# Designing a nanobody against a DUF6917 domain-containing protein from Amycolatopsis

Target sequence: MREDGPKREITGTVVKVLVHHRDDRGMSLEPFASRCVRVGEVHELVTTNHQDTAPGARIDRVAFLGFAEIDRAGVIDRGDEVWLGDELVGTVLGFDGCHFPNHYNILIHTARPVSGEEIGLKPEGEVRFRGRW

Starting nanobody, numbered sequentially rather than by an antibody scheme: EVQLVESGGGLVQPGGSLRLSCAASGYTKSPAAMGWYRQAPGKGREFVAAIGRLEFIDYADSVKGRFTISRDNSKNTVYLQMNSLRAEDTAVYYCAASYKADPDDIYWGQGTQVTVSS

Backbone model:
């Protein structure tokens, strides 16, 4: 059964680039497949090759892209494409709230974890969350 | 104008294999992402697999472990290796490509028929 209709594209701006990988990070996937975001929120972007979407799934193998400020509010859903400039980096796996209320970790599925430095991410770079084709 | 040309469809028995190809032309850069969607009669178009220039690869749950997407950037061509085919995989398979983040920047092929039947 189809539940979702069209939605606004969410955009953001990179405010800090990260460079590191962790193989034992211990993030925990929140049970919800979506999260509302407001303009001005700053959240962390984290890549992982984990694919398990069970609530509470442990996410250990990660690399950090950086932090992004939300420029256009909306709803980020599991499966949304994550674009950095004109490069498709991955799709949203879900969210980890270990640093709440400071920020969320937006978990992004990739074939291999990549950091912001590795893909040439720069402060002020554009982030887009685009619904799947 | 961007053109996507699919090939490799056909009739195959359950458990069999097919390899689809799609070549993109008409743009000066390689696509940022290429992928496959399918549409069975009376159903909506559904995602199958996609691959980006970098580390992005994604599959629908229904095909994980059976289908493998790959690309040859020197030819702007994406491939879909389909193994362990089932009757429910019967559909028209469409190639798709995107060159930039704009949600309207999506190009589609004409489709190629895959029929899995004994």
């Amino acid at each position: 059964m189809r539940e979702d209709g069209p939605k606004r594209e969410i955009t953001g701006t990179v405010v800090k680039v990260l460079v590191h990988h962790r193989d034992d990070r211990g993030m925990s996937l929140e049970p919800f497949a979506s999260r509302c975001v407001r303009v001005g929120e700053v959240h962390e972007l984290v890549t992982t090759n984990h694919q398990d979407t069970a609530p509470g799934a442990r996410i250990d193998r990660v690399a950090f892209l950086g932090f992004a400020e939300i420029d256009r509010a909306g709803v980020i859903d599991r499966g949304d494409e994550v674009w950095l400039g004109d490069e498709l980096v991955g799709t949203v796996l879900g969210f980890d709230g270990c640093h709440f209320p400071n920020h969320y970790n937006i978990l992004i599925h990739t074939a291999r974890p990549v950091s912001g430095e590795e893909i040439g991410l720069k402060p002020e770079g554009e982030v887009r969350f685009r619904g799947r084709w | 104008e961007v053109q996507l040309v699919e090939s490799g469809g056909g009739l195959v028995q359950p458990g069999g294999s097919l390899r689809l190809s799609c070549a993109a032309s008409g743009y000066t850069k390689s696509p940022a992402a290429m992928g496959w969607y399918r549409q069975a009669p009376g159903k909506g178009r559904e995602f199958v697999a996609a691959i980006g220039r970098l580390e992005f690869i994604d599959y629908a749950d229904s095909v994980k472990g059976r289908f493998t997407i790959s690309r040859d950037n020197s030819k702007n061509t994406v491939y879909l290796q389909m193994n362990s085919l089932r009757a429910e995989d019967t559909a028209v398979y469409y190639c798709a490509a995107s060159y930039k983040a704009d949600p309207d920047d999506i190009y589609w092929g004409q489709g190629t028929q895959v029929t899995v039947s004994s």

All structures and effects on binding described here came from prediction, and none was measured.

## Trial 1: Phe56Ile

Phe56, in the binder's CDR2, lay against the target's strand from Leu88 to Thr91. Replacing it with isoleucine was predicted to diminish binding. Ile56 touched only Val89 of that strand, and the binder's Glu55 lost its bonds to target Ala111 and Arg112. The shorter, branched side chain probably covered the strand less well than the flat ring.

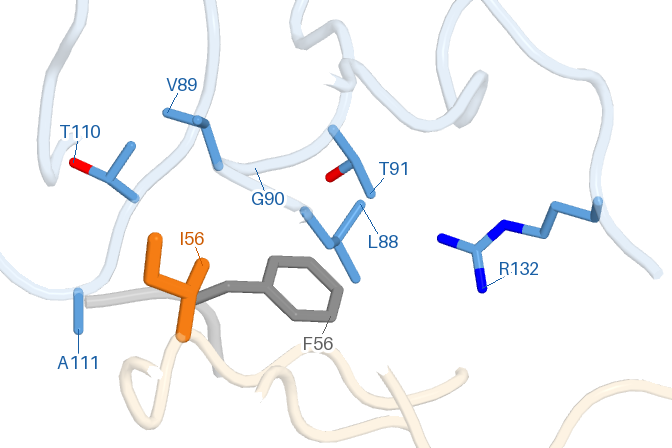
Phe56Ile near target Leu88 to Thr91, with the old side chain gray, the new one orange and target residues blue. These views use one predicted model apiece and draw its polar contacts as dashes; the text follows the consensus of the predictions, so the two can differ.

## Trial 2: Ile57Thr/Asp58Tyr

In CDR2, Ile57 touched target Ala111, and Asp58 formed a salt bridge with target Arg132. The double replacement scored above the starting design and became the running best. Thr57 made no lasting contact, but Tyr58 hydrogen-bonded to the target's Glu81 and packed against Glu81, Thr91 and Arg132. The binder's Phe56 also reached target His109 and Thr110. Tyrosine's ring and hydroxyl plausibly outweighed the lost salt bridge, although the two replacements were not separated.

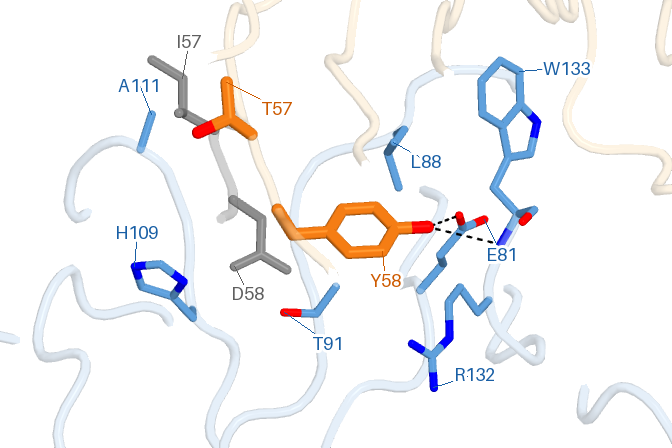
Ile57Thr/Asp58Tyr with target Glu81, Thr91, Ala111 and Arg132.

## Trial 3: Ala33Lys

Ala33, in CDR1, rested against the target's Trp83 and Trp133. Lysine here was predicted to stabilize the complex and was carried forward. Lys33 lay along target Trp83 and Leu88 and formed a salt bridge with Glu81. The site seemed to suit both parts of lysine: a hydrocarbon stem for the nonpolar surface and a positive tip for the acid beside it.

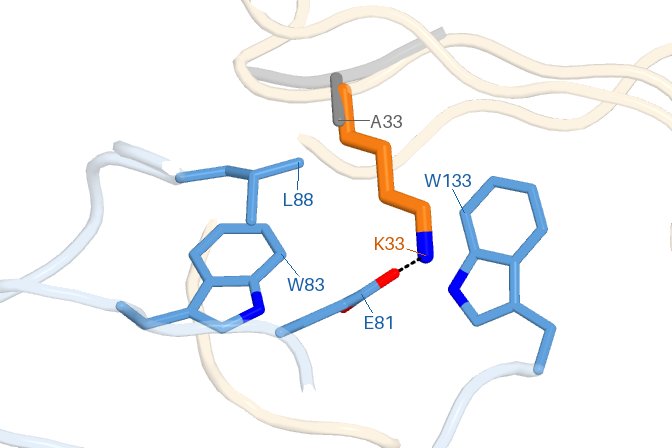
Ala33Lys with target Glu81, Trp83, Leu88 and Trp133.

## Trial 4: Ala101Lys

Ala101, in CDR3, packed against target Trp83 and Arg128, while its backbone hydrogen-bonded to Asp86, Arg128 and Arg130. With lysine in its place, predicted binding was reduced. Lys101 gained a salt bridge to the target's Glu126 but gave up the Trp83 contact and the backbone bond to Arg128. A long, positive side chain may have fitted poorly in this snug site beside the target's arginines.

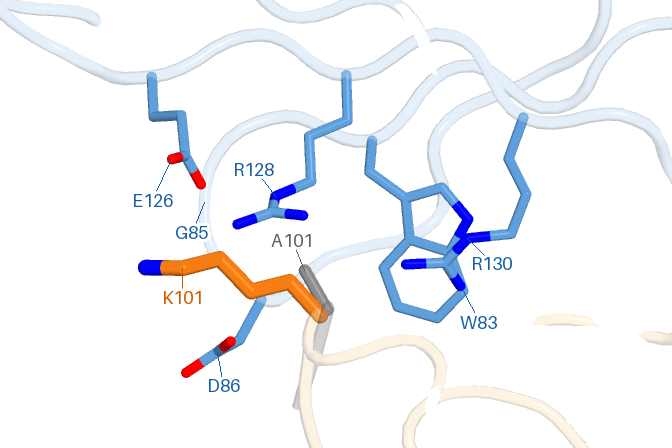
Ala101Lys with target Trp83, Asp86, Glu126, Arg128 and Arg130.

## Trial 5: Lys100Asp

Lys100, in CDR3, touched the target's Asp86. Reversing its charge left predicted binding essentially unchanged, and lysine was retained. Asp100 touched the same target residue. Lysine had formed no salt bridge there, so the contact probably depended little on charge.

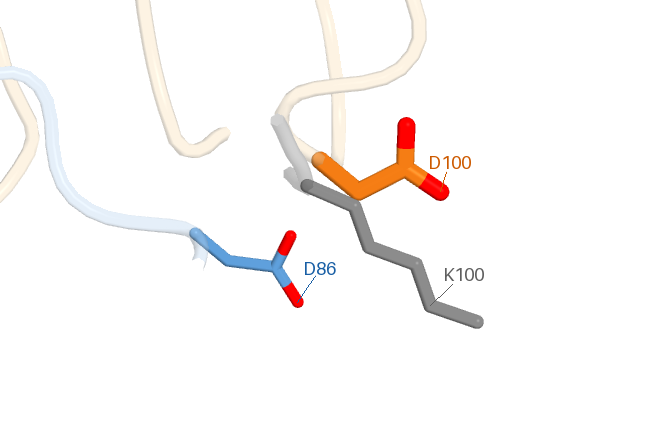
Lys100Asp beside target Asp86.

## Trial 6: Tyr58Leu/Tyr59Asp

In CDR2, Tyr58 engaged target Glu81, Thr91 and Arg132, whereas Tyr59 only grazed Arg132. Replacing both was expected to reduce affinity. Leu58 kept only the Arg132 contact, Asp59 made no persistent contact, and the binder's Lys33 no longer packed against target Glu81. Losing Tyr58's ring and hydroxyl was a likely cause, though Asp59 may have contributed.

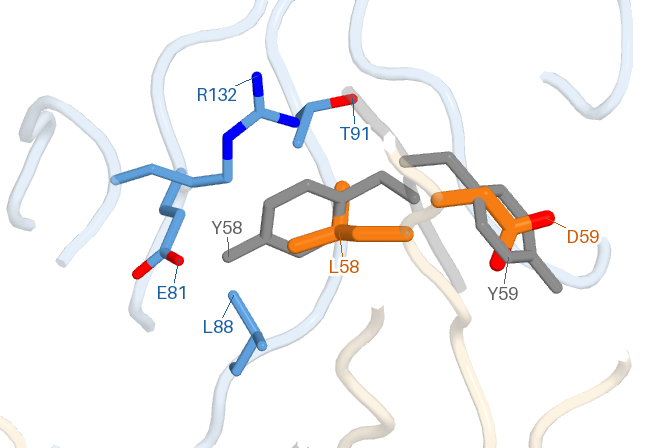
Tyr58Leu/Tyr59Asp with target Glu81, Leu88, Thr91 and Arg132.

## Trial 7: Gly35Arg/Tyr58Trp

Gly35, at the end of CDR1, had no regular contact with the target, while Tyr58 hydrogen-bonded to target Glu81 and packed against Thr91 and Arg132. This pair scored far below the running best. Arg35 found no target partner, Trp58 touched only Arg132, and the binder's Lys33 lost its packing on Glu81. The added bulk may have disturbed the binding face, but this trial alone could not apportion the loss.

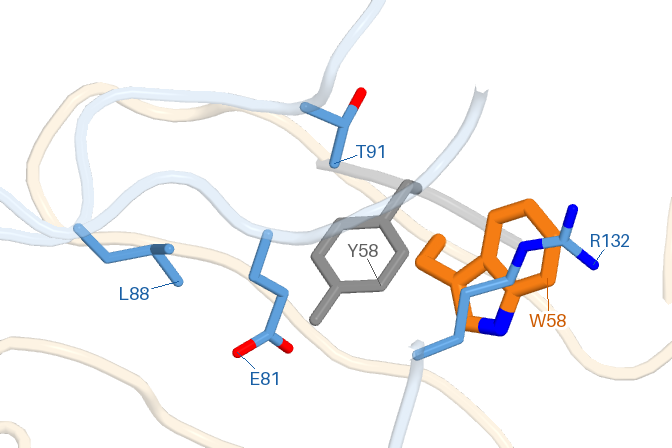
Tyr58Trp with target Glu81, Leu88, Thr91 and Arg132.

## Trial 8: Gly35Ile/Ala96Tyr

Neither Gly35 in CDR1 nor Ala96 at the base of CDR3 consistently touched the target in the running best. Enlarging both was predicted to destabilize the complex. Neither new side chain gained a lasting contact. Elsewhere, the binder's Lys33 came close to the like-charged target Arg130, and its Leu54 and Pro103 lost their packing on target Glu87 and Arg130. The larger residues perhaps displaced their neighbors.

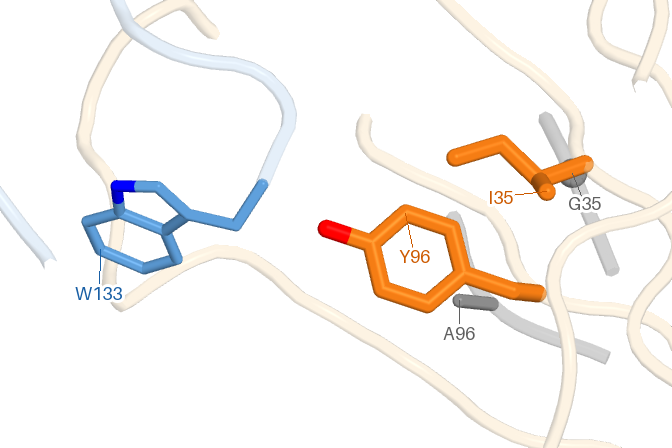
Gly35Ile/Ala96Tyr near target Trp133.

## Trial 9: Tyr58Trp

Tyr58, with its hydrogen bond to target Glu81 and packing on Thr91 and Arg132, was now replaced alone. Tryptophan scored below the running best. Trp58 preserved the packing and added target Leu88, but lost the hydrogen bond, suggesting that the hydroxyl mattered more than extra ring surface. The larger drop in trial 7 therefore pointed to an additional cost from Arg35.

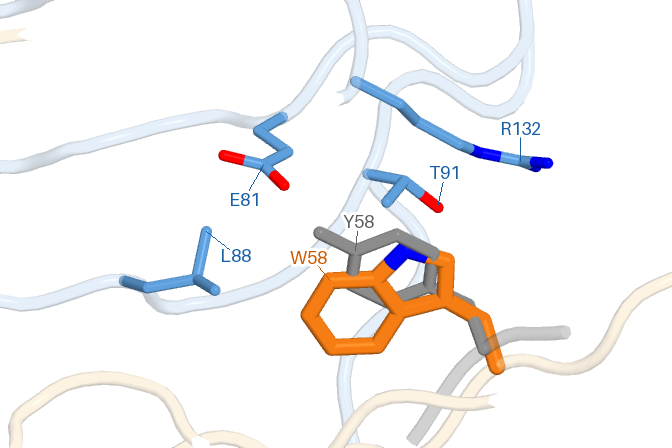
Tyr58Trp among target Glu81, Leu88, Thr91 and Arg132.

## Trial 10: Lys33Phe

Lys33, in CDR1, lay across target Trp83 and Leu88 and paired with Glu81. Phenylalanine was predicted to diminish binding sharply. The binder could no longer be placed with confidence, so no new contacts could be read. A rigid, uncharged ring could not supply the salt bridge and may also have crowded a site that accommodated alanine and flexible lysine.

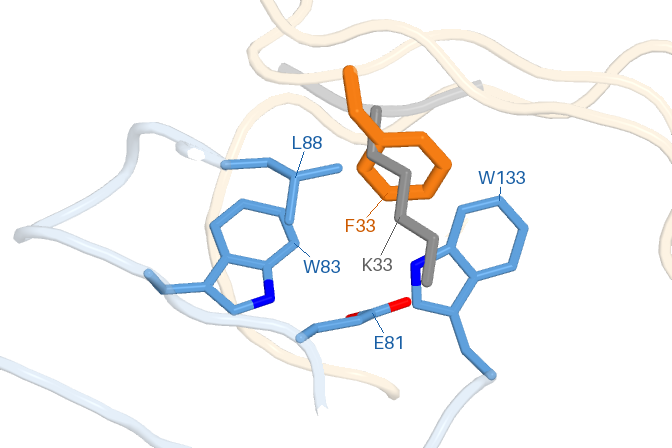
Lys33Phe with target Glu81, Trp83, Leu88 and Trp133.

## Trial 11: Tyr58Ser/Ala101Glu

Tyr58 held CDR2 against target Glu81, Thr91 and Arg132, while Ala101 in CDR3 sat against Trp83 and Arg128. Changing both was expected to reduce affinity greatly, and no reliable binding arrangement emerged. Serine was probably too short to do tyrosine's job, and glutamate would have brought negative charge near the target's Asp86 and Glu126. Either or both could have been responsible.

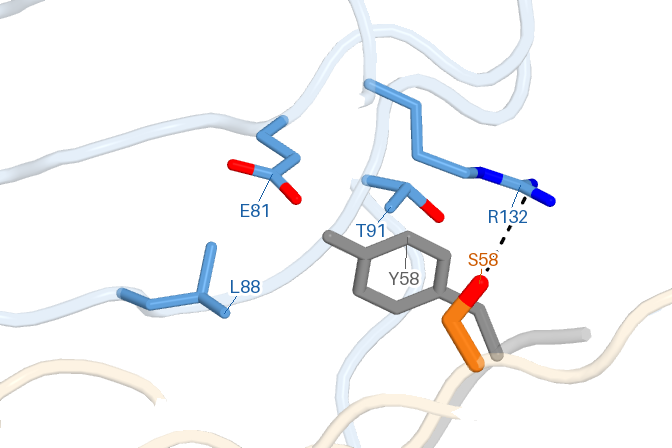
Tyr58Ser with target Glu81, Leu88, Thr91 and Arg132.

## Trial 12: Phe56Ser/Ala101Pro

Phe56 in CDR2 now covered target Gly90, Thr91 and His109 to Ala111, and Ala101 in CDR3 contacted Trp83, Asp86, Arg128 and Arg130. The pair scored about level with the running best and was not adopted. Ser56 hydrogen-bonded to the target backbone at Val89 and Ala111, possibly compensating for lost ring packing. Compact Pro101 stayed against target Trp83 and Arg128, but kept a backbone bond only to Arg130. Opposing effects of the two replacements could not be excluded.

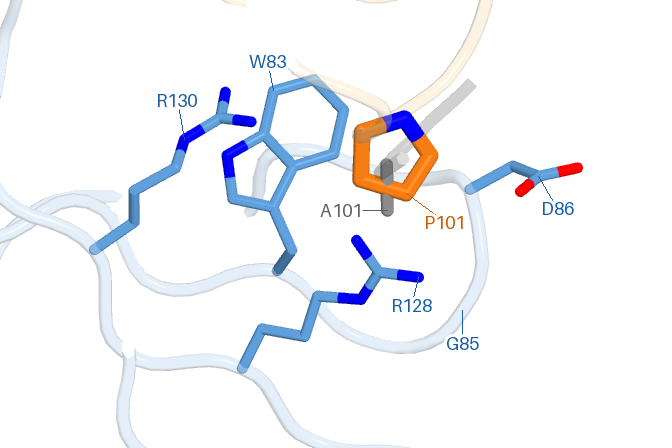
Ala101Pro with target Trp83, Asp86, Arg128 and Arg130.

## Trial 13: Phe56Lys

Phe56's ring spanned target Gly90, Thr91 and His109 to Ala111. With lysine there, predicted binding was greatly reduced. Lys56 hydrogen-bonded to target His109 but left Thr110 and Ala111, while the binder's Tyr58 lost its hydrogen bond to Glu81 and its packing on Arg132. A charge without an acidic partner probably suited this patch poorly and unsettled the neighboring contacts.

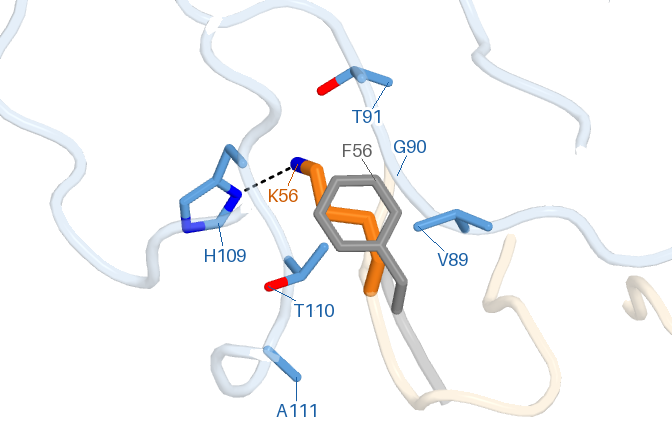
Phe56Lys with target Gly90, Thr91, His109, Thr110 and Ala111.

## Trial 14: Gly52Ala/Ser98Asn

Gly52 in CDR2 only brushed target Leu88, and Ser98 in CDR3 made similarly faint contact with Trp83. Together, the replacements were predicted to boost binding, giving a new running best. Ala52 packed against target Leu88, while Asn98 remained marginal. The binder's Leu54 shifted from target Glu87 to Val89, and its Tyr59 gained a backbone hydrogen bond to Arg132. The added methyl group may have filled a small gap, but neither replacement was tested alone.

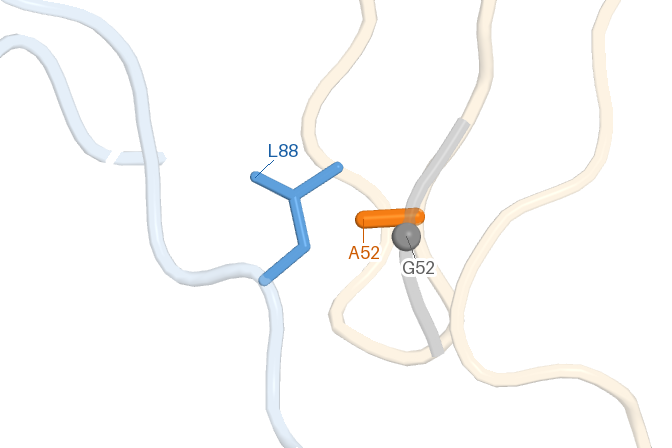
Gly52Ala beside target Leu88.

## Trial 15: Phe56Leu/Ala101Lys

In the updated running best, Phe56 still covered target Gly90, Thr91 and His109 to Ala111, and Ala101 packed against Trp83 and Arg128. This combination was predicted to destabilize the complex. Leu56 lost target Thr91 and Ala111, and Lys101 again traded Trp83 for a salt bridge with Glu126. Since Lys101 had been unfavorable alone in trial 4, leucine's share was uncertain.

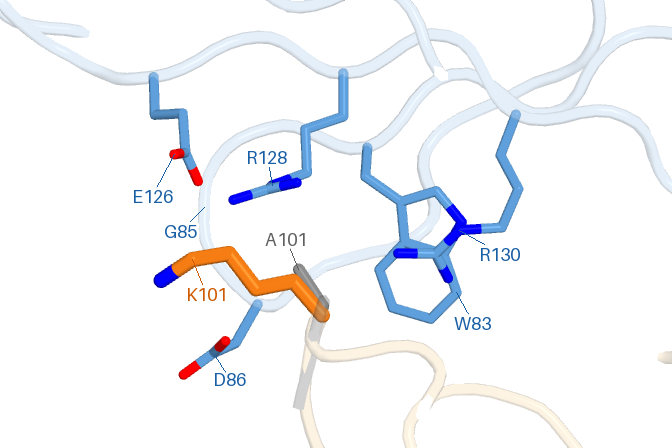
Ala101Lys with target Trp83, Gly85, Asp86, Glu126 and Arg128.

## Trial 16: Ala101Lys

Ala101, still against target Trp83 and Arg128 and backbone-bonded to Asp86 and Arg130, was replaced on its own. The variant scored below the running best. Lys101 kept those backbone bonds and formed salt bridges with both Asp86 and Glu126 of the target, but left Trp83. Exposed ion pairs compete with water, which may explain why they did not make up for alanine's close fit.

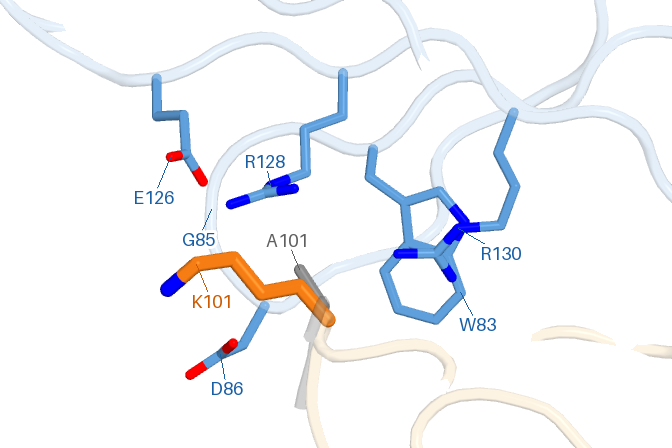
Ala101Lys among target Trp83, Asp86, Glu126, Arg128 and Arg130.

## Trial 17: Ala32Val/Ala101Lys

Ala32 in CDR1 and Ala101 in CDR3 both touched the target's Trp83. Replacing them together was expected to reduce affinity. Val32 added a contact with target Glu87, but the binder's Lys33 lost Trp83. Lys101 retained Trp83 this time and paired with Glu126, yet lay near the like-charged Arg128. Its length and charge thus seemed a more general explanation than loss of Trp83 alone, while valine's own effect remained unresolved.

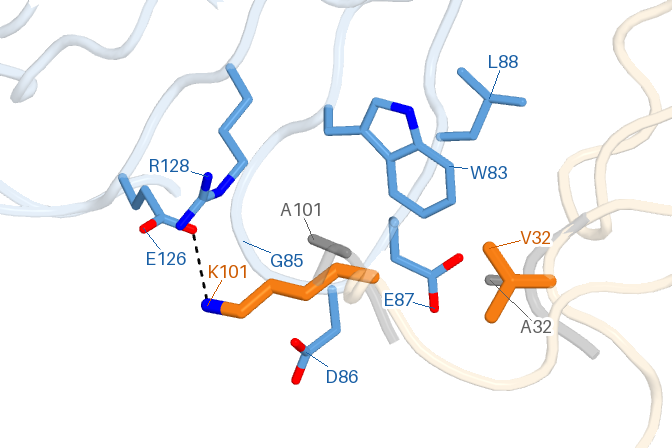
Ala32Val/Ala101Lys with target Trp83, Asp86, Glu87, Glu126 and Arg128.

## What the predictions favored

The best design overall came from trial 14 and carried Ala33Lys/Gly52Ala/Ile57Thr/Asp58Tyr/Ser98Asn. It scored far above the starting nanobody, with a confidently predicted interface.

Final sequence: EVQLVESGGGLVQPGGSLRLSCAASGYTKSPAKMGWYRQAPGKGREFVAAIARLEFTYYADSVKGRFTISRDNSKNTVYLQMNSLRAEDTAVYYCAANYKADPDDIYWGQGTQVTVSS

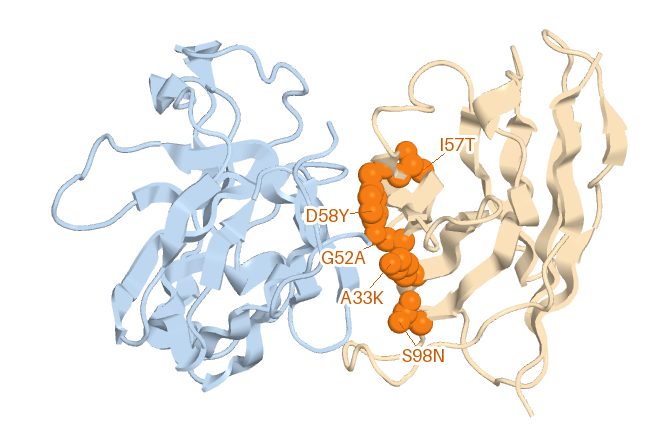
The whole final complex, with the target pale blue, the binder pale orange and side chains that differ from the start as orange spheres.

The predictions favored a binder that covered the target's Trp83 and Leu88 while satisfying the adjacent Glu81. Binder positions 33 and 58 were central. Lysine at 33 supplied a flexible stem and a salt bridge to Glu81, and tyrosine at 58 supplied a hydrogen bond to the same acid and a ring against Thr91 and Arg132.

At binder position 56, phenylalanine suited the target patch around Gly90 and His109, although hydrogen-bonding serine was tolerated alongside Pro101. Position 101 favored a compact residue, with alanine fitting against target Trp83 and bonding through its backbone to Asp86 and Arg130. Alanine at 52, introduced with Asn98, added packing on target Leu88. Around this core, the binder's Arg53 paired with target Glu87, and its framework residues Tyr37 and Phe47 rested on Trp133 and Arg132. Charge at binder position 100 appeared to matter little.

The predictions argued against phenylalanine at binder position 33, lysine or isoleucine at 56, giving up tyrosine at 58, and lysine at 101. Bulky residues at 35 also fared poorly, though they were tested only in pairs. Overall, the modelled target favored close fit and well-placed polar groups over added bulk or salt bridges at any available site.